Client: My target is a YdhG-like domain-containing protein from Bacteria candidate phyla: MKSPWYEYLNKLDKEKRDIVVTILAIAKKHTLEPEETMSYGVPTLKSNGNYIIAVAAHKNHVGVYPFGEAPIIAVKHMLGDVKTSKGTICFPYNALPTEEQLAAIVAFNLNR

The starting binder is an antibody Fv: VH: EVQLVESGGGLVQPGGSLRLSCAASGFTLDKYGTHWVRQAPGKGLEWVGWIFSVYGLGDYADSVKGRFTISADTSKNTAYLQMNSLRAEDTAVYYCARLNPYTSYWGQGTLVTVSS VL: DIQMTQSPSSLSASVGDRVTITCRASQDVFNLLAWYQQKPGKAPKLLIYSGDKLESGVPSRFSGSGSGTDFTLTISSLQPEDFATYYCQQMQYSKKTFGQGTKVEIK

This is the structural model for those sequences.
Amino acid sequence: MKSPWYEYLNKLDKEKRDIVVTILAIAKKHTLEPEETMSYGVPTLKSNGNYIIAVAAHKNHVGVYPFGEAPIIAVKHMLGDVKTSKGTICFPYNALPTEEQLAAIVAFNLNR
Amino acid sequence: EVQLVESGGGLVQPGGSLRLSCAASGFTLDKYGTHWVRQAPGKGLEWVGWIFSVYGLGDYADSVKGRFTISADTSKNTAYLQMNSLRAEDTAVYYCARLNPYTSYWGQGTLVTVSS
Amino acid sequence: DIQMTQSPSSLSASVGDRVTITCRASQDVFNLLAWYQQKPGKAPKLLIYSGDKLESGVPSRFSGSGSGTDFTLTISSLQPEDFATYYCQQMQYSKKTFGQGTKVEIK
């Protein structure tokens, strides 16, 4: 079985790869009928043709991309001081996303 | 200021049922999930379960799954722990809590005694 | 489910002693680990969050260290009010598992 994420994950050092794999596995657990894909060069989960969440490792943070400002606004109270922008939640490596945060993002997008 | 207040504890026979309440103030349950944690006399803390009702999220510890149900009424800003098929080992102080990686808020606890 | 193992289960110490308590997770919890103090009849009180961050109002003699699976709580100079039970709790997964606790008693 091949994952469309394979090439992206293999370019990461072991530590960042383990982090991204863990985050994607947690998000996938909460995604109804998950489809693994790539979007803009980033590992992505879809459900029934809808984009749910994408995850990328950067030098100083993990980017979580919930495909819109609305899911970010919806979960903002859960994020503490974690930096957000219009389409991105920037989790520093010393404050990685929890299952509760990932699950809330996925649930929002599943029920839009 | 954030407060959580449990109520509804008491004495119940094995096989019985009891519903605990957790009244929240200083925040709303549409923005935060609620956790239940218990502590048997002289023992450590045991996570029981959680709910975040606006997102349809929740889970239970294996020790209570199928017997306990957590719910929330956002219009009353109150969470509930429905306990069924109670056993002696369910005897504990039950806390409700708002837990995240940065802060935690706990109620005072309510005692549930399951005894013949 | 993730298992959290504390060491020791209990210890006796004198005022002024340096106390070290360890917590090991069965899976990687990154830095998402909290330490609590609990006195009889009271709810747990948060001391340390995110592995090494001191909660507001907690004395600086308390410190946390570690990441991944191995974590340590240190009390640099034990005070009379520090005799209590201490718990670690992982915050990475929704099943917010606790360690079994460490009771710190007066020698």

How does it sit?

Consultant: Every structure and binding effect we discuss is predicted, not measured. Numbering runs sequentially along each chain; H: and L: mark the antibody's heavy and light chains, and target residues have no prefix.

Target Glu100 hydrogen-bonds to H:His35, lies against H:Trp50 and forms a salt bridge with L:Lys96. Its neighbour Glu99 bonds to the backbones of L:Gln92 and L:Ser94. Heavy-chain loops cover His77, Met78, Gly80 and a helical patch of alanines, while L:Phe30 and L:Tyr93 meet a largely nonpolar surface including Ile19 and Ile26. We'll call the best design at each point the parent.

Client: How does H:Y102W alter the interaction?

Consultant: The predicted interaction is greatly diminished. H:Tyr102, in CDR-H3, rests against Gly80, whereas the tryptophan design cannot be placed reliably. Glycine lets a ring approach the backbone closely, and a larger ring may not fit.

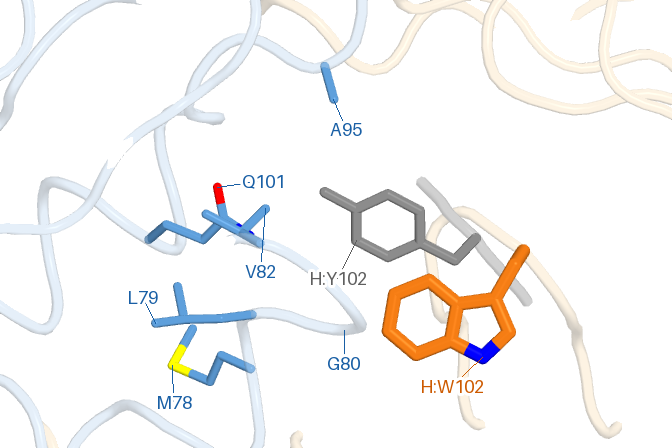
H:Y102W overlaid on the parent's pose near Leu79, Gly80 and Gln101, with the old side chain gray, the new one orange and target residues blue. Here and below, any dashes link polar atoms that lie close in one sampled model; the description keeps to bonds found in a majority of the models.

Client: Could H:Y55R give a tighter hold?

Consultant: No, a far looser hold is predicted. H:Tyr55, in CDR-H2, bonds to the Ala74 backbone and covers Ala104 and Ala107. With arginine, no dependable arrangement emerges; its charge probably suits those methyl groups poorly.

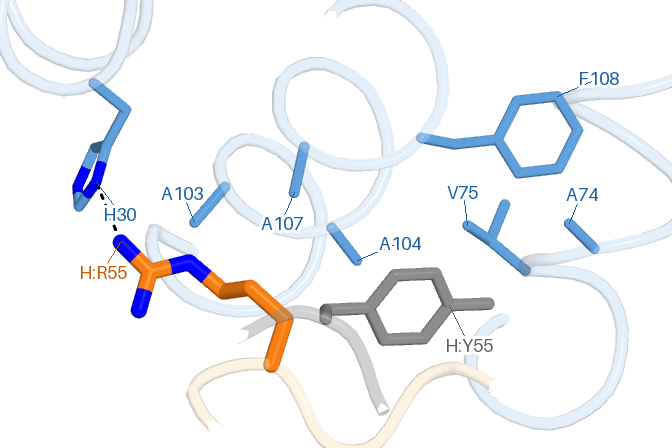
H:Y55R beside target Ala74, Ala104, Ala107 and Phe108.

Client: What's H:F52S/L:S94I likely to do to binding?

Consultant: Likely little, so the parent stays. In CDR-H2, serine gives up the phenylalanine's contact with Met78. In CDR-L3, isoleucine keeps the backbone bond to Glu99 and adds packing against Glu99 and Glu100. Elsewhere, packing grows at His77, Leu79 and Thr98, while the Ala74 bond and the L:Lys96 salt bridge disappear. Gains and losses may cancel.

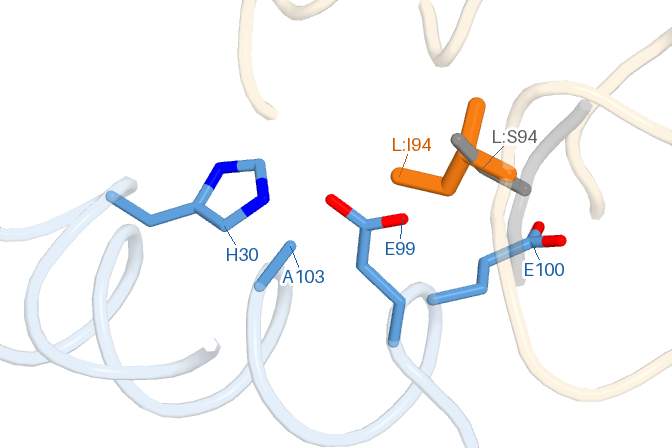
L:S94I beside target Glu99, Glu100 and Ala103.

Client: How does L:F30N change the interaction?

Consultant: It is sharply diminished in the prediction. L:Phe30, in CDR-L1, lies across Ile19, Thr22 and Leu96. Asparagine leaves the binding mode uncertain, presumably because a small polar amide cannot cover that greasy patch.

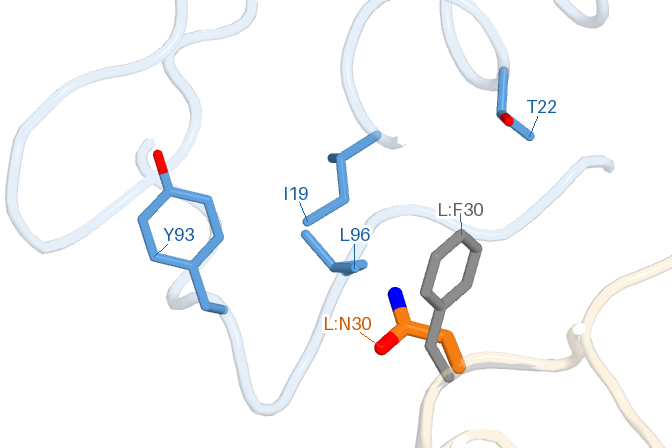
L:F30N overlaid on the parent's pose near target Ile19, Thr22 and Leu96.

Client: Could H:F52M tighten the hold?

Consultant: No, the modelled hold is much looser. The ring touched Met78, and the methionine design finds no convincing fit. Being hydrophobic is apparently not enough here.

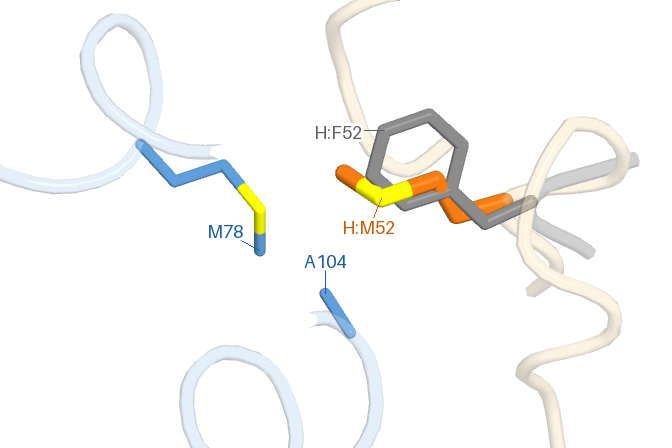
H:F52M superimposed on the parent beside target Met78 and Ala104.

Client: What's L:Q92K likely to do?

Consultant: Likely diminish binding severely. L:Gln92, in CDR-L3, pairs backbone to backbone with Glu99. Lysine could make that bond too, yet the design has no trustworthy placement, so the contacts don't explain the loss.

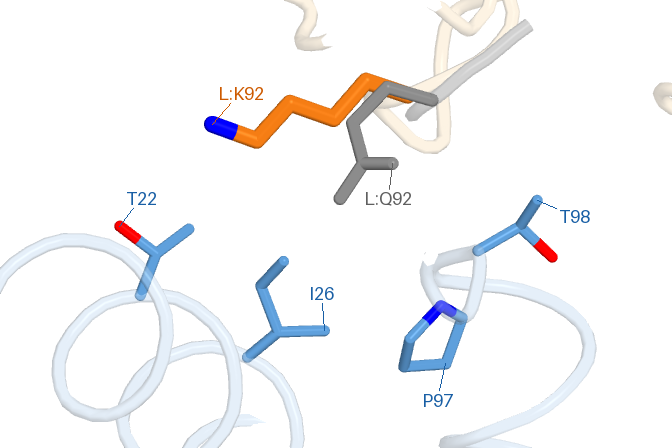
L:Q92K overlaid on the parent's pose near target Ile26, Pro97 and Thr98.

Client: How does H:Y102D/L:Q92L alter the interaction?

Consultant: The computed interaction is greatly diminished. The ring against Gly80 is removed and the residue paired with Glu99 turns nonpolar. The resulting complex is too uncertain to read, and this design cannot separate the two effects.

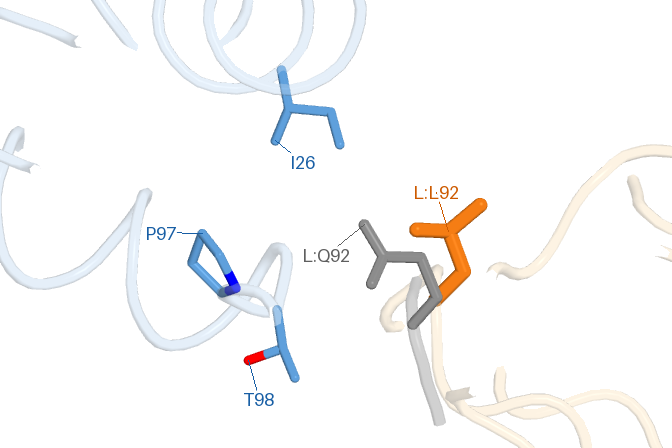
L:Q92L superimposed on the parent beside target Ile26, Pro97 and Thr98.

Client: Could H:Y102I/L:S94Y give a firmer grip?

Consultant: No, a far looser one is expected, with no settled orientation. A branched chain replaces the flat ring at Gly80, and a bulky ring replaces the serine beside Glu99. Either could disturb the fit.

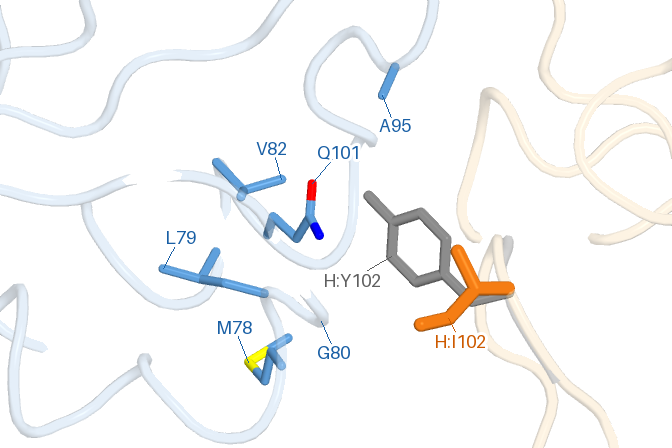
H:Y102I overlaid on the parent's pose near target Leu79, Gly80 and Gln101.

Client: What's L:S94A likely to do to binding?

Consultant: Likely diminish it greatly. Serine bonds to Glu99 through its backbone, which alanine shares, yet this design cannot be positioned with confidence. Only a hydroxyl is removed, and the contacts don't reveal why that costs so much.

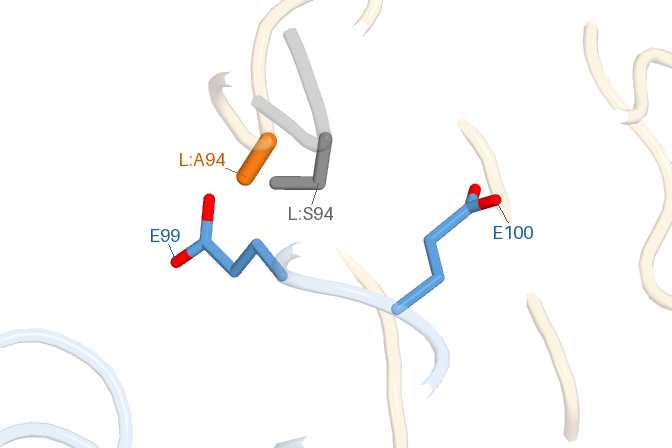
L:S94A superimposed on the parent beside target Glu99 and Glu100.

Client: How does L:Q92W affect the interaction?

Consultant: It is predicted to be much diminished. Glutamine's backbone pairing with Glu99 gives way to an ill-defined complex. The large indole may be hard to accommodate where the two backbones meet.

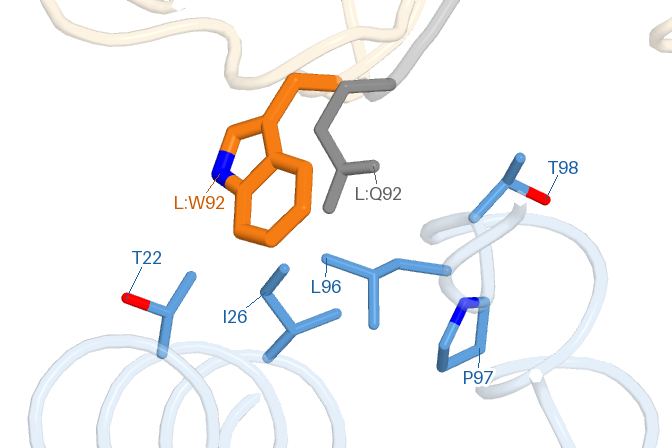
L:Q92W overlaid on the parent's pose near target Thr22, Ile26 and Pro97.

Client: Could H:Y102D alone give a tighter hold?

Consultant: No, the predicted hold is far looser, even with L:Gln92 intact, and no clear binding mode remains. Aspartate offers Gly80 a charge in place of a flat face. Together with the tryptophan result, this suggests the loop prefers tyrosine's size and shape.

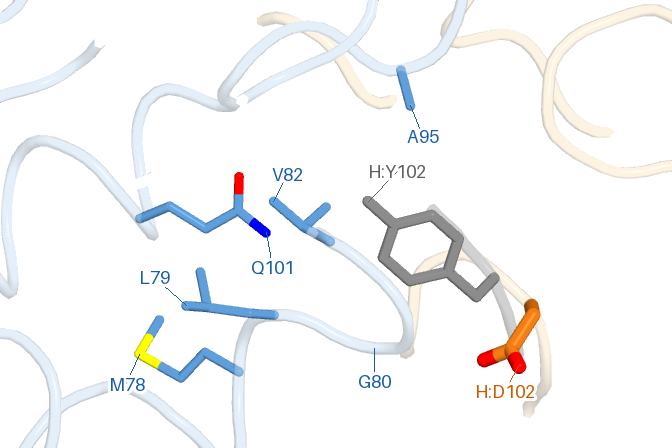
H:Y102D superimposed on the parent beside target Leu79, Gly80 and Gln101.

Client: What's H:F52A likely to do?

Consultant: Likely weaken binding a great deal. Alanine removes the ring against Met78, and the placement becomes unreliable. Still, serine was tolerated here alongside L:S94I, so the need for that ring may depend on packing elsewhere.

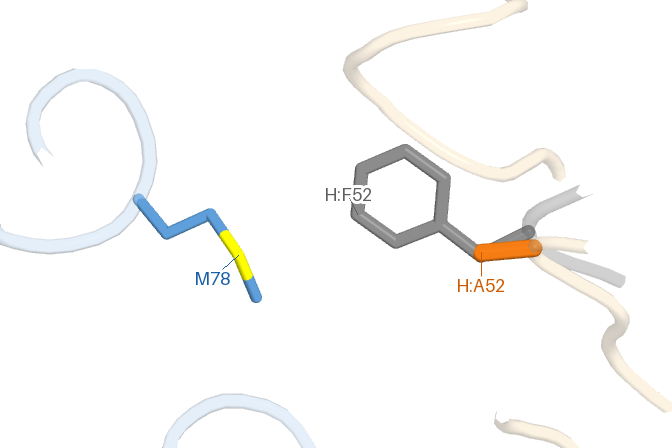
H:F52A overlaid on the parent's pose near target Met78.

Client: How does H:G33S alter the interaction?

Consultant: The predicted interaction is enhanced. H:Gly33, in CDR-H1, made no lasting contact, whereas serine hydrogen-bonds to Glu100. A small hydroxyl plausibly suits a carboxylate already surrounded by binder residues. H:Tyr102 also gains packing against Leu79 and a bond to Gln101, and L:Leu32 meets Thr98. This design becomes the parent.

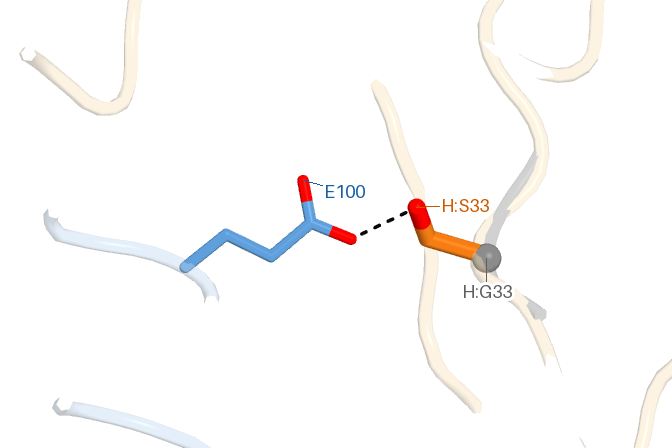
H:G33S beside target Glu100.

Client: Could L:L32F tighten the hold?

Consultant: No, the computed hold is much looser. This CDR-L1 leucine touches Thr98, and phenylalanine reaches Ala95 and Leu96 as well. L:Gln92 gains a bond to the Pro97 backbone, but L:Ser94 stops packing against Glu99. The ring may nudge CDR-L3 aside, though the contacts hardly account for so large a drop.

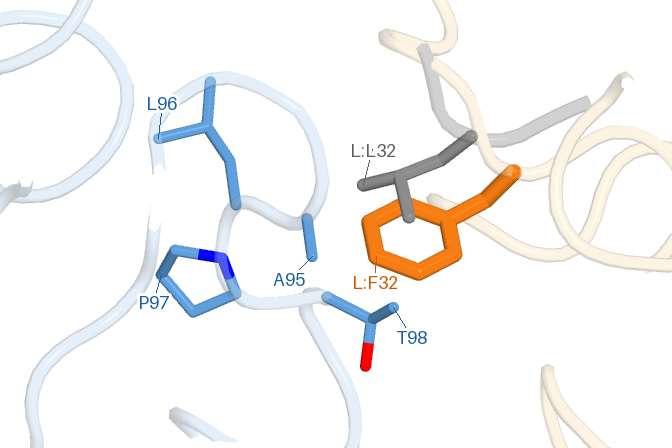
L:L32F beside target Ala95, Leu96 and Thr98.

Client: What's L:Q92K/L:S94H likely to do to binding?

Consultant: Likely diminish it. Both positions keep their backbone bonds to Glu99, histidine adds another bond to it, and H:Tyr32 picks up one to the His77 backbone. However, the L:Lys96 salt bridge to Glu100 is lost. Lysine alone hurt the starting design, which makes it a suspect, but neither edit is isolated on this parent.

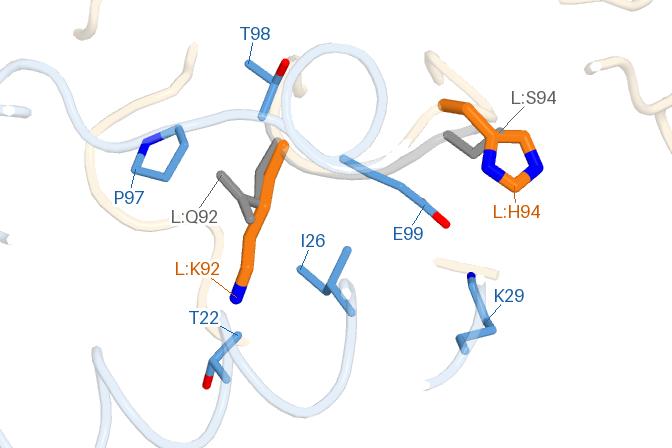
L:Q92K/L:S94H beside target Ile26, Thr98 and Glu99.

Client: How does L:S94V change the interaction?

Consultant: The modelled interaction is enhanced. Valine keeps serine's backbone bond and packing at Glu99 and extends to Glu100, which H:Phe52 now touches too. Its branched side chain probably fits against the glutamates' nonpolar stems, where alanine would offer less. The L:Lys96 salt bridge goes again, so it appears dispensable. L:S94V joins H:G33S in the parent.

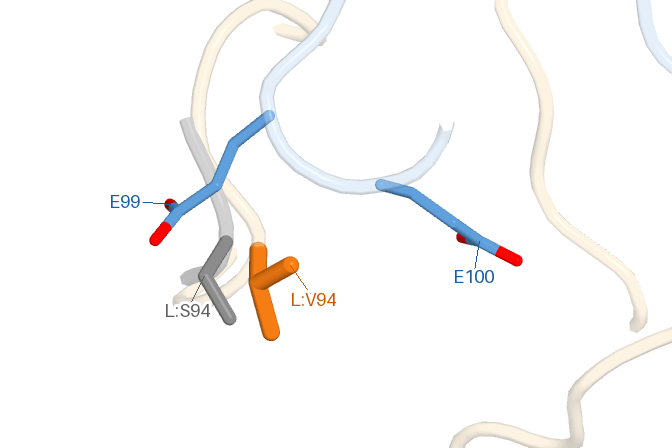
L:S94V beside target Glu99 and Glu100.

Client: Could H:K31R give a tighter hold?

Consultant: No, the hold is expected to stay similar. At this CDR-H1 position, both residues lie against His77 and bond to it through their backbone. One long, positive side chain seems to serve as well as the other, and the parent is unchanged.

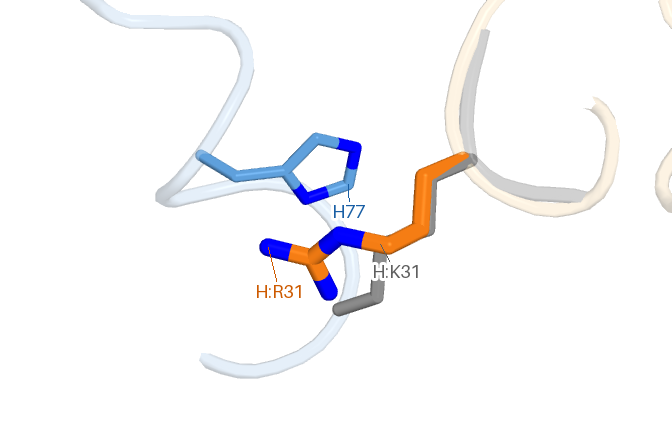
H:K31R beside target His77.

Client: What's H:K31R/H:Y55F likely to do to binding?

Consultant: Likely enhance it, and both edits are kept. Arginine preserves the His77 contacts. In this parent, H:Tyr55 covers Ala104, Ala107 and Phe108 without its early bond to Ala74, and phenylalanine covers the same patch. H:Leu57 gains contact with Ala107, while L:Asn31 loses its packing against Asn94. Since H:K31R alone changed little, the gain points to H:Y55F, at least alongside arginine. Shedding an unpaired hydroxyl may suit this nonpolar surface.

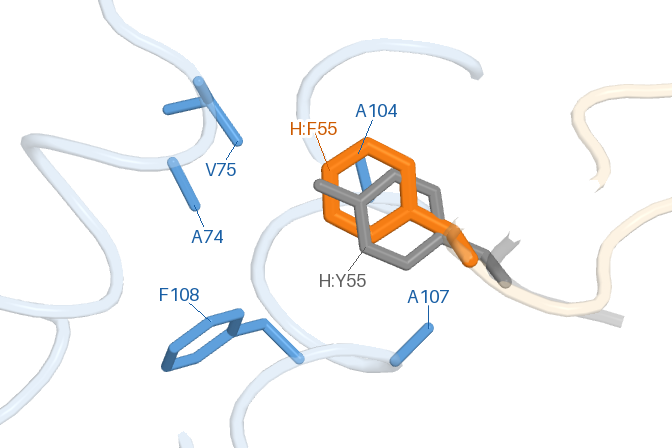
H:Y55F beside target Ala104, Ala107 and Phe108.

Client: Which design comes out best overall?

Consultant: H:K31R/H:G33S/H:Y55F/L:S94V, which has a confidently modelled interface and is predicted to bind far better than the start. Its sequence is: VH: EVQLVESGGGLVQPGGSLRLSCAASGFTLDRYSTHWVRQAPGKGLEWVGWIFSVFGLGDYADSVKGRFTISADTSKNTAYLQMNSLRAEDTAVYYCARLNPYTSYWGQGTLVTVSS VL: DIQMTQSPSSLSASVGDRVTITCRASQDVFNLLAWYQQKPGKAPKLLIYSGDKLESGVPSRFSGSGSGTDFTLTISSLQPEDFATYYCQQMQYVKKTFGQGTKVEIK

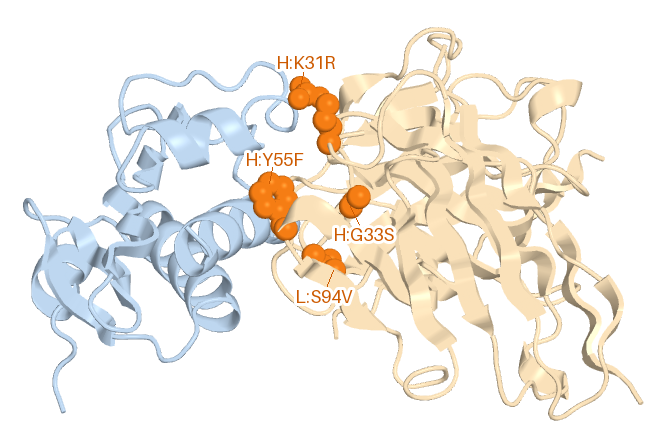
The whole final complex, with the target pale blue, the binder pale orange and side chains that differ from the start as orange spheres.

Client: So what does this target want from a binder?

Consultant: The predictions favor building around Glu99 and Glu100: a small hydrogen-bond donor at H:33, backbone bonds from L:92 and L:94, and a compact, branched nonpolar residue at L:94. That packing can apparently outweigh a salt bridge.

Around this centre, they favor aromatic rings matched to each patch. That means tyrosine at H:102 for Leu79, Gly80 and Gln101, and phenylalanine at H:52 for Met78, at H:55 for Ala104, Ala107 and Phe108, and at L:30 for Ile19, Thr22 and Leu96. Either lysine or arginine serves at H:31, and glutamine is best left at L:92.

They disfavor arginine at H:55, aspartate at H:102, asparagine at L:30, alanine at L:94 and removing the H:52 ring without other changes. Extra bulk at H:102, L:32 or L:92 also lowers predicted binding, even when, as at L:32, it touches more of the target.